Designing a nanobody against a Herbiconiux siderophore-interacting protein

How can one binder complement a surface that mixes greasy patches with charges of both signs? At this site on a siderophore-interacting protein from Herbiconiux, the strands expose valine, leucine and tryptophan, while acidic and basic side chains lie beside them and in the nearby loops. A binder has to cover the nonpolar parts without leaving the polar groups short of partners.

The target sequence is: MTAEPESLRELRLALTLGDRIAVETVLDDAVVLVADRGRDSSPVRGRAAVGRALLAELGGLPGRVVLGAHDVNGETGIVARADGRVVAVLLAELRNDGVAAVWLVTSPAKLSRWW

The starting binder, a nanobody (VHH) of 116 residues, is: EVQLVESGGGQVETGGSLRLSCQASGSTSSILMMAWFRQRPGKEREFVATIGARGSWTTYGSSVKGRFTISRDNAKSTVYLQMNSLKPEDTAVYYCYAALRYDDSWGQGTQVTVSS

Modelled complex:
């Protein structure tokens, strides 16, 4: 099993703590987020906007959310669980020692596909 | 700089299939992610499908689950969207998207029209 990359670990810890400054620090300055939100899903760009969106989406999930690292098709991702149930999956492209792109999936139908 | 050229759009009847292609050229090794979006008449642009830089994983919008498949051919720098079981609500302009570090690249869009 490939070890969890350092910048992904830092993102997971920052999101777990809800630490907006720490989230922005691990994100590349030109980071892009794509999320399946069932509404305006246009890509979001920039540390502040992406950090805010990630914290908002995870904060809106039902229950007490715990983030863990998991293998996803040969790459390490972040899985959010509430009461043992997966409620979100986050995948990232890492470049230049930072998080350059993020995908966030919160649709329950899609989450069953990942397990 | 990356240029994206879409093809494969057109008109089909409900239940039909189409395959969209998006060929990337230029600095394609700089691409962080590629995706398909669509804009239905009178609606905001919405996410359709994303494929990772290495092609090993994919995600889909809830409205296209199980009907659309995204794939890529790294040798041709091309991303495909196979659209099956098409419905009138899939009528839209479909846009290819590629994110680079400091820039976004969008294709010109290709029209898909699904008639009743």
């Amino acid at each position: 099993m490939t070890a969890e990359p350092e910048s992904l670990r830092e993102l997971r810890l920052a999101l777990t703590l809800g630490d907006r400054i720490a989230v922005e620090t691990v994100l590349d300055d030109a980071v892009v987020l794509v999320a399946d939100r069932g509404r305006d899903s246009s890509p979001v760009r920039g540390r502040a906007a992406v950090g805010r969106a990630l914290l908002a989406e995870l904060g809106g999930l039902p229950g007490r959310v715990v983030l863990g690292a998991h293998d996803v098709n040969g790459e390490t991702g972040i899985v959010a669980r509430a009461d043992g149930r997966v409620v979100a999956v986050l995948l990232a492209e890492l470049r230049n020692d930072g998080v350059a792109a993020v995908w966030l999936v919160t649709s329950p139908a899609k989450l069953s596909r990942w397990w | 700089e990356v240029q994206l050229v879409e093809s494969g759009g057109g008109q089909v009847e409900t239940g039909g299939s189409l395959r969209l292609s998006c060929q990337a050229s230029g600095s394609t090794s700089s691409i962080l992610m590629m995706a398909w979006f669509r804009q239905r008449p009178g609606k905001e642009r919405e996410f359709v499908a994303t494929i990772g830089a290495r092609g090993s994983w994919t995600t889909y919008g809830s409205s296209v689950k199980g009907r659309f498949t995204i794939s890529r051919d790294n040798a041709k720098s091309t991303v495909y969207l196979q659209m099956n079981s098409l419905k009138p609500e899939d009528t839209a302009v479909y846009y290819c998207y590629a994110a680079l570090r400091y820039d976004d690249s969008w294709g010109q869009g290709t029209q898909v029209t699904v008639s009743s």

All structures and binding effects here are computational predictions, with no experimental measurement behind them. Numbering runs sequentially along each chain and follows no antibody scheme. Every substitution is in the binder, and each variant is compared with its parent, the best design up to that point.

1. Q: What follows from R to D at position 101, in CDR3? A: The modelled interface deteriorates, and the parent stays. The binder's R101 forms salt bridges with target D28 and D29 and a backbone hydrogen bond to target R45. With aspartate, the binder cannot be placed reliably. A likely reason is that a negative charge now faces an acidic loop where a positive one was paired.

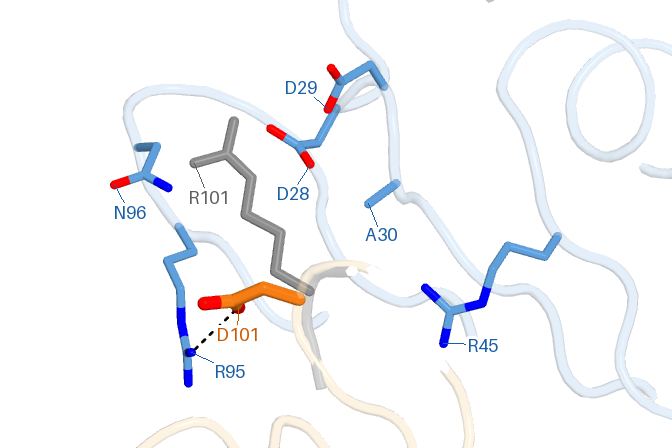
R to D at position 101 is shown near target D28, D29 and R45, with the old side chain gray, the new one orange and target residues blue. In every panel, a dashed line is a polar contact in that particular model; the text counts only contacts that most of the models share.

2. Q: How does A to K at position 53, in CDR2, fare with L to V at position 100, in CDR3? A: The modelled interface improves, and this variant becomes the parent. The binder's K53 only grazes target E93, as alanine did, and V100 keeps the backbone hydrogen bond to target R45. Binder I31 and L32 lose contact with target R95, which binder R101 now approaches. Lysine near glutamate is chemically sensible, but these contacts do not explain the gain or assign it to either substitution.

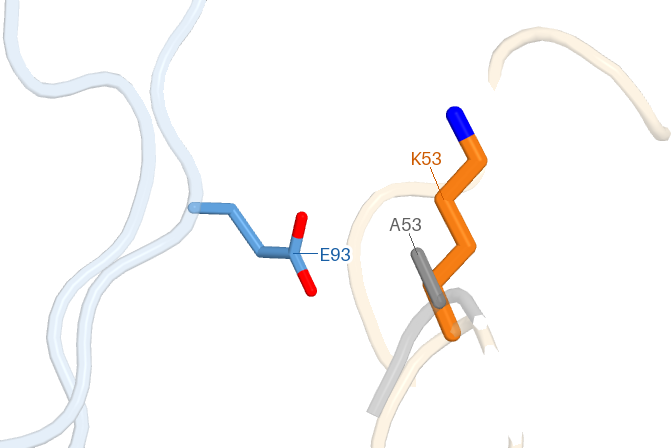
A to K at position 53 is shown beside target E93.

3. Q: What about R to L at position 54, in CDR2, with A to V at position 99, in CDR3? A: The modelled interface deteriorates sharply, leaving no dependable pose. In the parent, R54 pairs with target E75 and E93, while A99 lightly brushes target V32 and R45. Leucine cannot form salt bridges and valine may crowd its neighbours, so either could be responsible. Neither is kept.

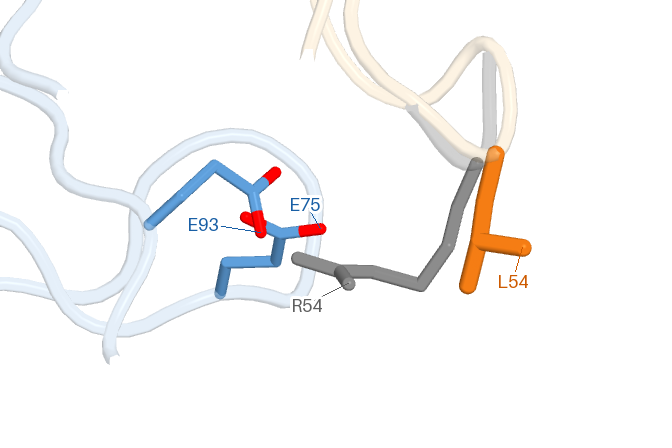
R to L at position 54 is shown near target E75 and E93, with the variant laid onto the parent's pose.

4. Q: What does G to M at position 52, in CDR2, do? A: The modelled interface deteriorates, so glycine remains. The binder's G52 has no consistent target contact, whereas methionine reaches target L91, E93 and W103. However, binder S56 loses its hydrogen bond to target E75, and binder K53 comes near the like charge of target R95. Adding a side chain may disturb how the loop sits.

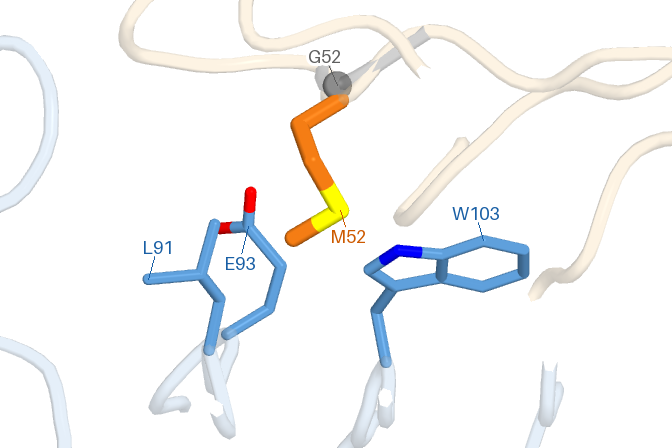
G to M at position 52 is shown with target L91, E93 and W103.

5. Q: How does CDR3 respond to D to E at position 103 with D to S at position 104? A: There is a large deterioration in the modelled interface, and the pair is dropped. Both of the parent's aspartates engage target R45, D103 by a backbone hydrogen bond and D104 by a salt bridge. The variant's placement is uncertain. Serine removes a charge partner for that arginine, although the longer glutamate could also matter.

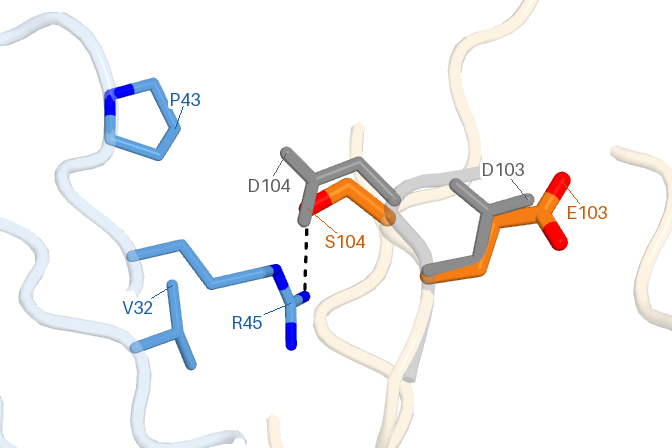
D to E at position 103 and D to S at position 104 are shown near target V32, P43 and R45.

6. Q: And D to T at position 104 alone? A: The modelled interface deteriorates severely, and the parent is retained. Threonine cannot replace the salt bridge from binder D104 to target R45, and no trustworthy pose emerges. This isolates the position: together with the serine result, it suggests that a neutral hydroxyl is a poor substitute for the carboxylate.

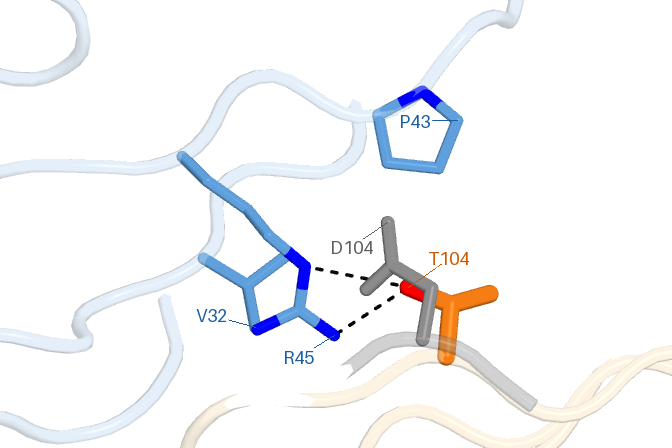
D to T at position 104 is shown near target V32, P43 and R45.

7. Q: What comes of S to P at position 56 and T to Q at position 59, both in CDR2? A: The modelled interface deteriorates, and both are discarded. The binder's S56 donates a hydrogen bond to target E75, while proline, which has no donor, merely skims target N73. Binder Q59 rests against target W103 as threonine did. The missing hydrogen bond is a plausible cost, though the substitutions are not separated.

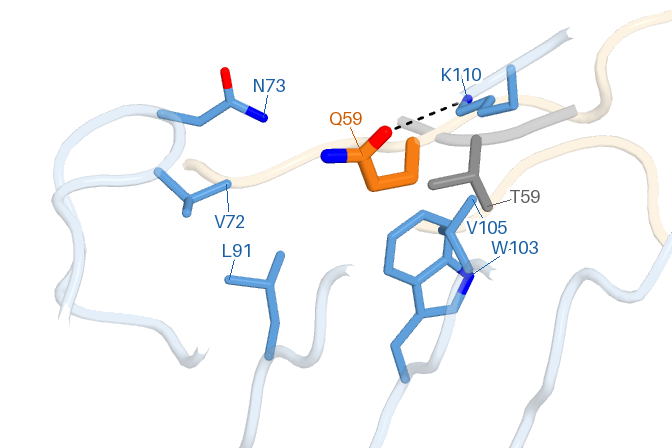
T to Q at position 59 is shown with target W103, V105 and K110 among the surrounding residues.

8. Q: How do L to F at position 32 and M to L at position 33 affect CDR1? A: They make the modelled interface deteriorate, so the parent stands. Its L32 lies against target A100 and A101, and its M33 against target V34 and A101. The variant has no well-defined placement. Both new residues are still nonpolar, which hints that shape matters on these strands.

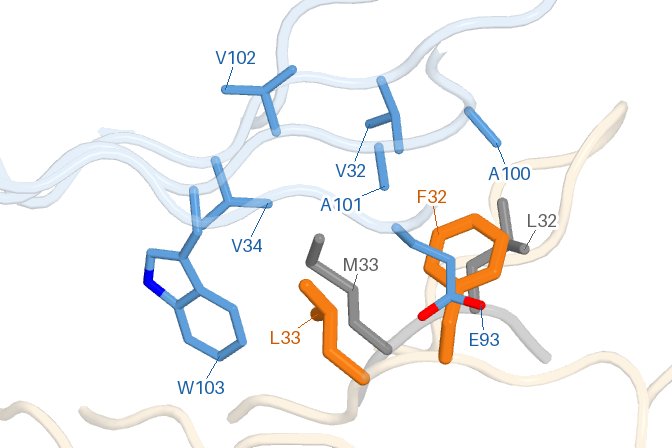
L to F at position 32 and M to L at position 33 are shown near target V34, A100 and A101.

9. Q: What happens with S to N at position 56 and T to N at position 59? A: The modelled interface improves greatly, making this the new parent. The binder's N56 retains serine's hydrogen bond to target E75 and adds hydrogen bonds with target N73, involving the backbone of each. Binder N59 trades threonine's contact with target W103 for a hydrogen bond to target D36 and contact with target V105 and K110. Binder F37 now meets target V34, and binder F47 and T50 gain hydrogen bonds to target S41 and W103, respectively. Short amides that both donate and accept seem to suit these polar borders, but the credit belongs to the pair.

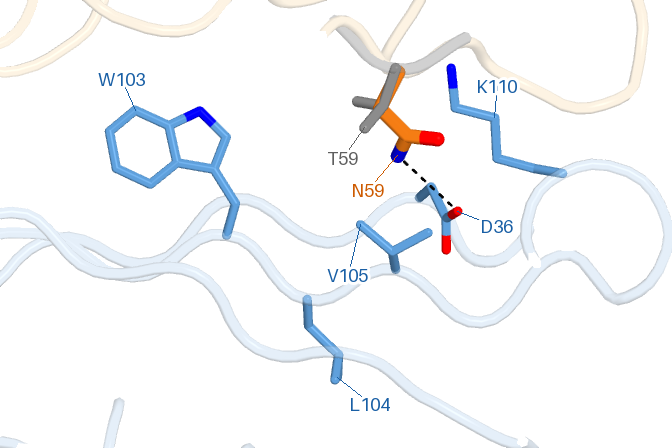
T to N at position 59 is shown with target D36, W103, V105 and K110.

10. Q: What is the effect of L to Y at position 32, in CDR1, with Y to V at position 97, in CDR3? A: A marked deterioration of the modelled interface rules the pair out. The parent's L32 touches target A100 and its Y97 lies against target P43, but the variant cannot be positioned with confidence. Tyrosine may be too bulky at the first position, or valine too small to cover the proline from the second.

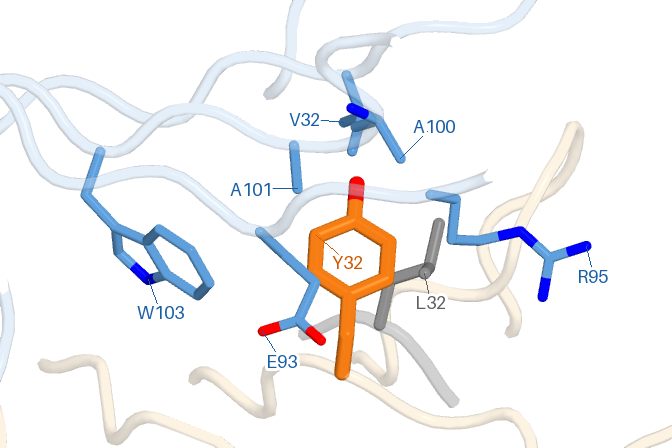
L to Y at position 32 is shown near target R95, A100 and A101, with the variant laid onto the parent's pose.

11. Q: How does T to Q at position 58 with N to S at position 59 turn out in CDR2? A: The modelled interface deteriorates, and the parent is unchanged. The binder's T58 hydrogen-bonds to target K110, whereas glutamine finds no lasting partner. Binder S59 keeps the bond to target D36 but exchanges target V105 and K110 for W103. A salt bridge between binder K53 and target E93, present in this parent, also disappears. Keeping the D36 bond alone does not seem to be enough.

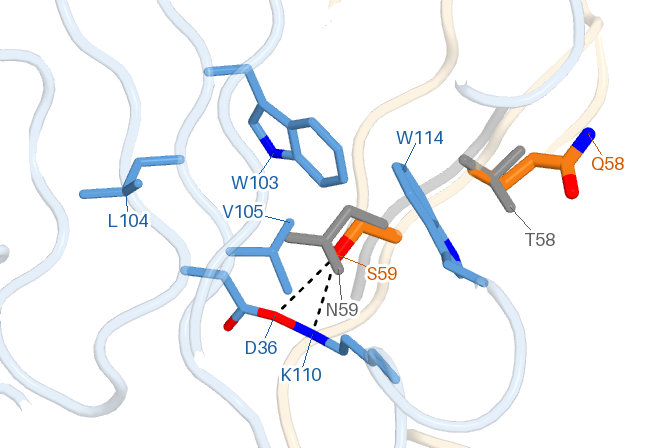
T to Q at position 58 and N to S at position 59 are shown near target D36, W103 and K110.

12. Q: What does I to P at position 51, in CDR2, bring? A: The modelled interface improves, and proline is carried forward. Neither residue makes a persistent target contact. Instead, binder K53 gains a hydrogen bond to the backbone of target A92 and contact with target W103, binder M33 reaches target V32, and binder R101 moves clear of target R95. Proline restricts the backbone, so it may help by positioning its neighbours.

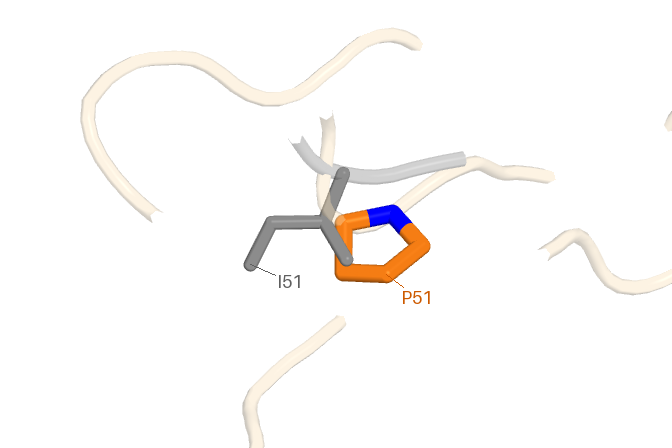
I to P at position 51 is shown, with no target residue close enough to be drawn.

13. Q: What about L to T at position 32, in CDR1, with G to S at position 52, in CDR2? A: The modelled interface deteriorates substantially, and neither is adopted. Binder T32 keeps leucine's contact with target A100 but swaps target R95 for A101. Binder S52 grazes target E75 where glycine grazed W103. Nearby, binder K53 loses target A92 and W103, suggesting that even a small side chain at 52 may unsettle the loop, though threonine could share the blame.

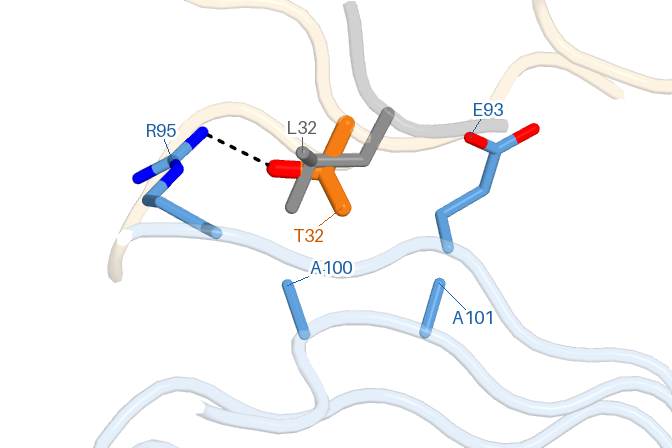
L to T at position 32 is shown near target R95, A100 and A101.

14. Q: How does CDR2 take G to A at position 52 with K to V at position 53? A: The modelled interface deteriorates steeply, so the parent holds. Binder A52 loses glycine's faint contact with target W103. Binder V53 still touches that ring but cannot reproduce lysine's salt bridge to target E93 or hydrogen bond to target A92. Binder N56 also lets go of target N73. Lysine probably fits because it combines a nonpolar stem with a charged tip, although alanine's effect is mixed in.

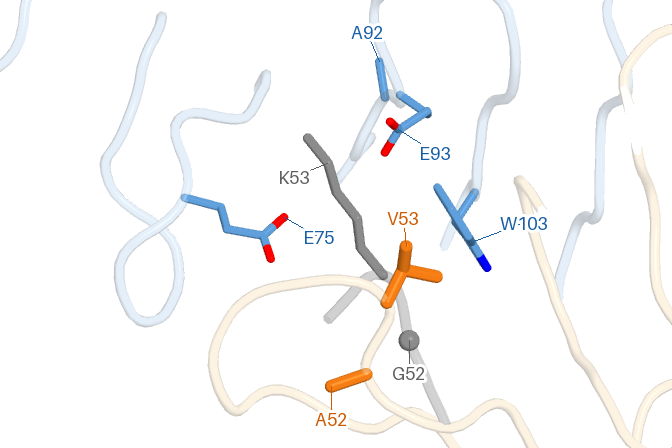
G to A at position 52 and K to V at position 53 are shown with target A92, E93 and W103.

15. Q: What results from T to Y at position 50, in CDR2? A: The modelled interface deteriorates by a wide margin, and threonine stays. The binder's T50 both touches and hydrogen-bonds to target W103. Tyrosine contacts target L91 and W103 but loses the bond. Binder F37 and F47 part from target V34, and binder M33 from target V32, so the larger ring may be shifting the binder off that strand.

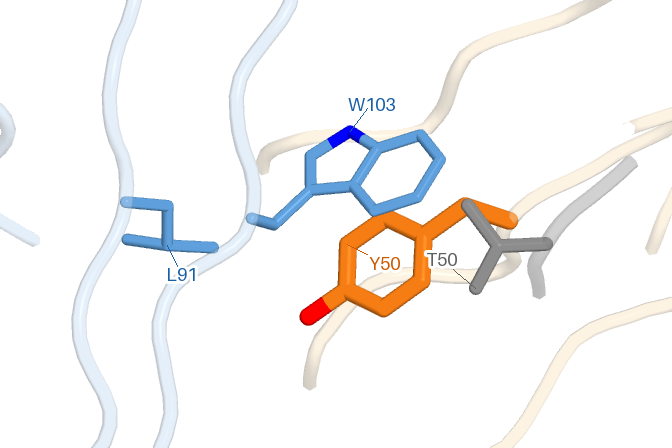
T to Y at position 50 is shown with target L91 and W103.

16. Q: What follows from G to W at position 52, in CDR2, with R to Y at position 101, in CDR3? A: The pair makes the modelled interface deteriorate heavily and is set aside. Binder W52 spreads across target E75, L91, A92 and W103, but binder K53 loses its hold on the last two. Binder Y101 hydrogen-bonds to target D28 and touches target A30, giving up arginine's salt bridges and the backbone bond to target R45. The added aromatic contact apparently cannot repay these losses.

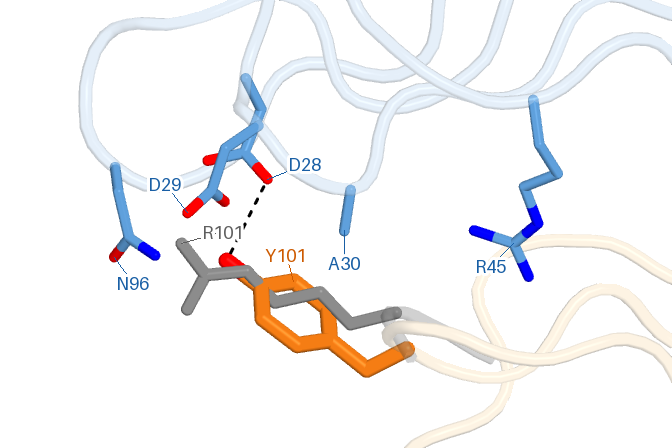
R to Y at position 101 is shown near target D28, D29, A30 and R45.

17. Q: How do Y to W at position 97 and R to T at position 101 fare in CDR3? A: Here the modelled interface deteriorates strongly, and the parent remains. Binder W97 adds target V32 and V34 to tyrosine's contact with P43. Binder T101 keeps the backbone bond to target R45 and hydrogen-bonds to target R95, but the salt bridges to target D28 and D29 are gone. Binder K53 and N56 lose hydrogen bonds too. The missing charge is a likely contributor, though tryptophan may also displace the binder.

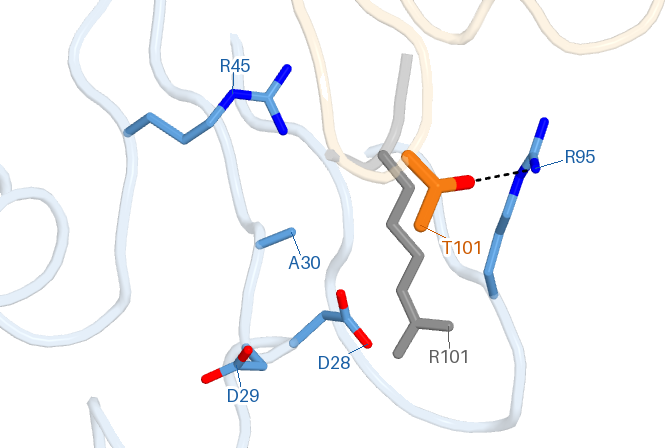
R to T at position 101 is shown near target D28, D29, R45 and R95.

18. Q: What happens in CDR3 with A to V at position 99 and R to V at position 101? A: The modelled interface deteriorates drastically, with no credible pose, and both are rejected. The parent's A99 sits against target V32, where valine may be too large. Valine at 101 cannot pair with target D28 or D29, a limitation shared by every replacement tried there.

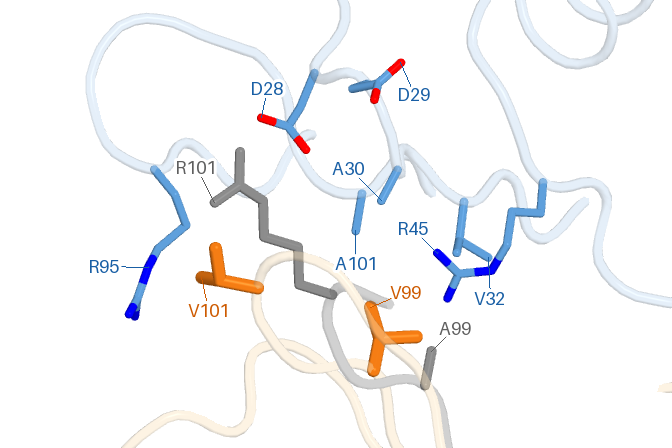
A to V at position 99 and R to V at position 101 are shown near target D28, D29, V32 and R45.

The best design overall is variant 12. It carries I to P at position 51, A to K at position 53, S to N at position 56, T to N at position 59 and L to V at position 100. Its modelled interface is greatly improved over the start and is predicted with confidence.

Its sequence is: EVQLVESGGGQVETGGSLRLSCQASGSTSSILMMAWFRQRPGKEREFVATPGKRGNWTNYGSSVKGRFTISRDNAKSTVYLQMNSLKPEDTAVYYCYAAVRYDDSWGQGTQVTVSS

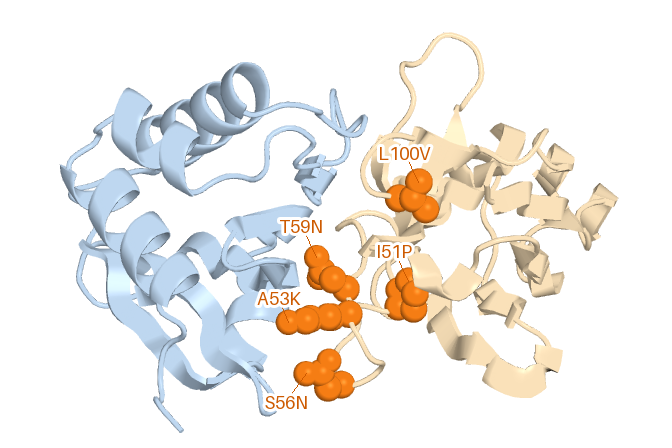
The whole final complex is shown with the target pale blue, the binder pale orange and side chains that differ from the start as orange spheres.

What does this target want from a binder? The predictions favor matched charges in CDR3: arginine at 101 for target D28 and D29, and aspartate at 104 for target R45, which the loop's backbone also holds. In CDR2 they favor K53 and R54 facing target E93, with asparagine at 56 for target N73 and E75 and at 59 for target D36. Support for these CDR2 residues comes from paired substitutions, so their individual contributions are less certain.

Over the nonpolar strands, the predictions favor a close fit. Binder L32 covers target A100, binder M33, F37 and F47 gather around target V34, and binder T50 and W57 meet target W103. Binder Y97 and W106 rest on the adjoining loop at target P43. Proline at 51 and glycine at 52 appear to support the shape of CDR2.

The predictions argue against removing the charges at 101 and 104, adding a side chain at 52, or putting a bulky ring at 50. They also urge caution with replacing L32 or enlarging A99, both tried only in pairs. In these models, extra contact repeatedly fails to help when it comes at the expense of hydrogen bonds and salt bridges.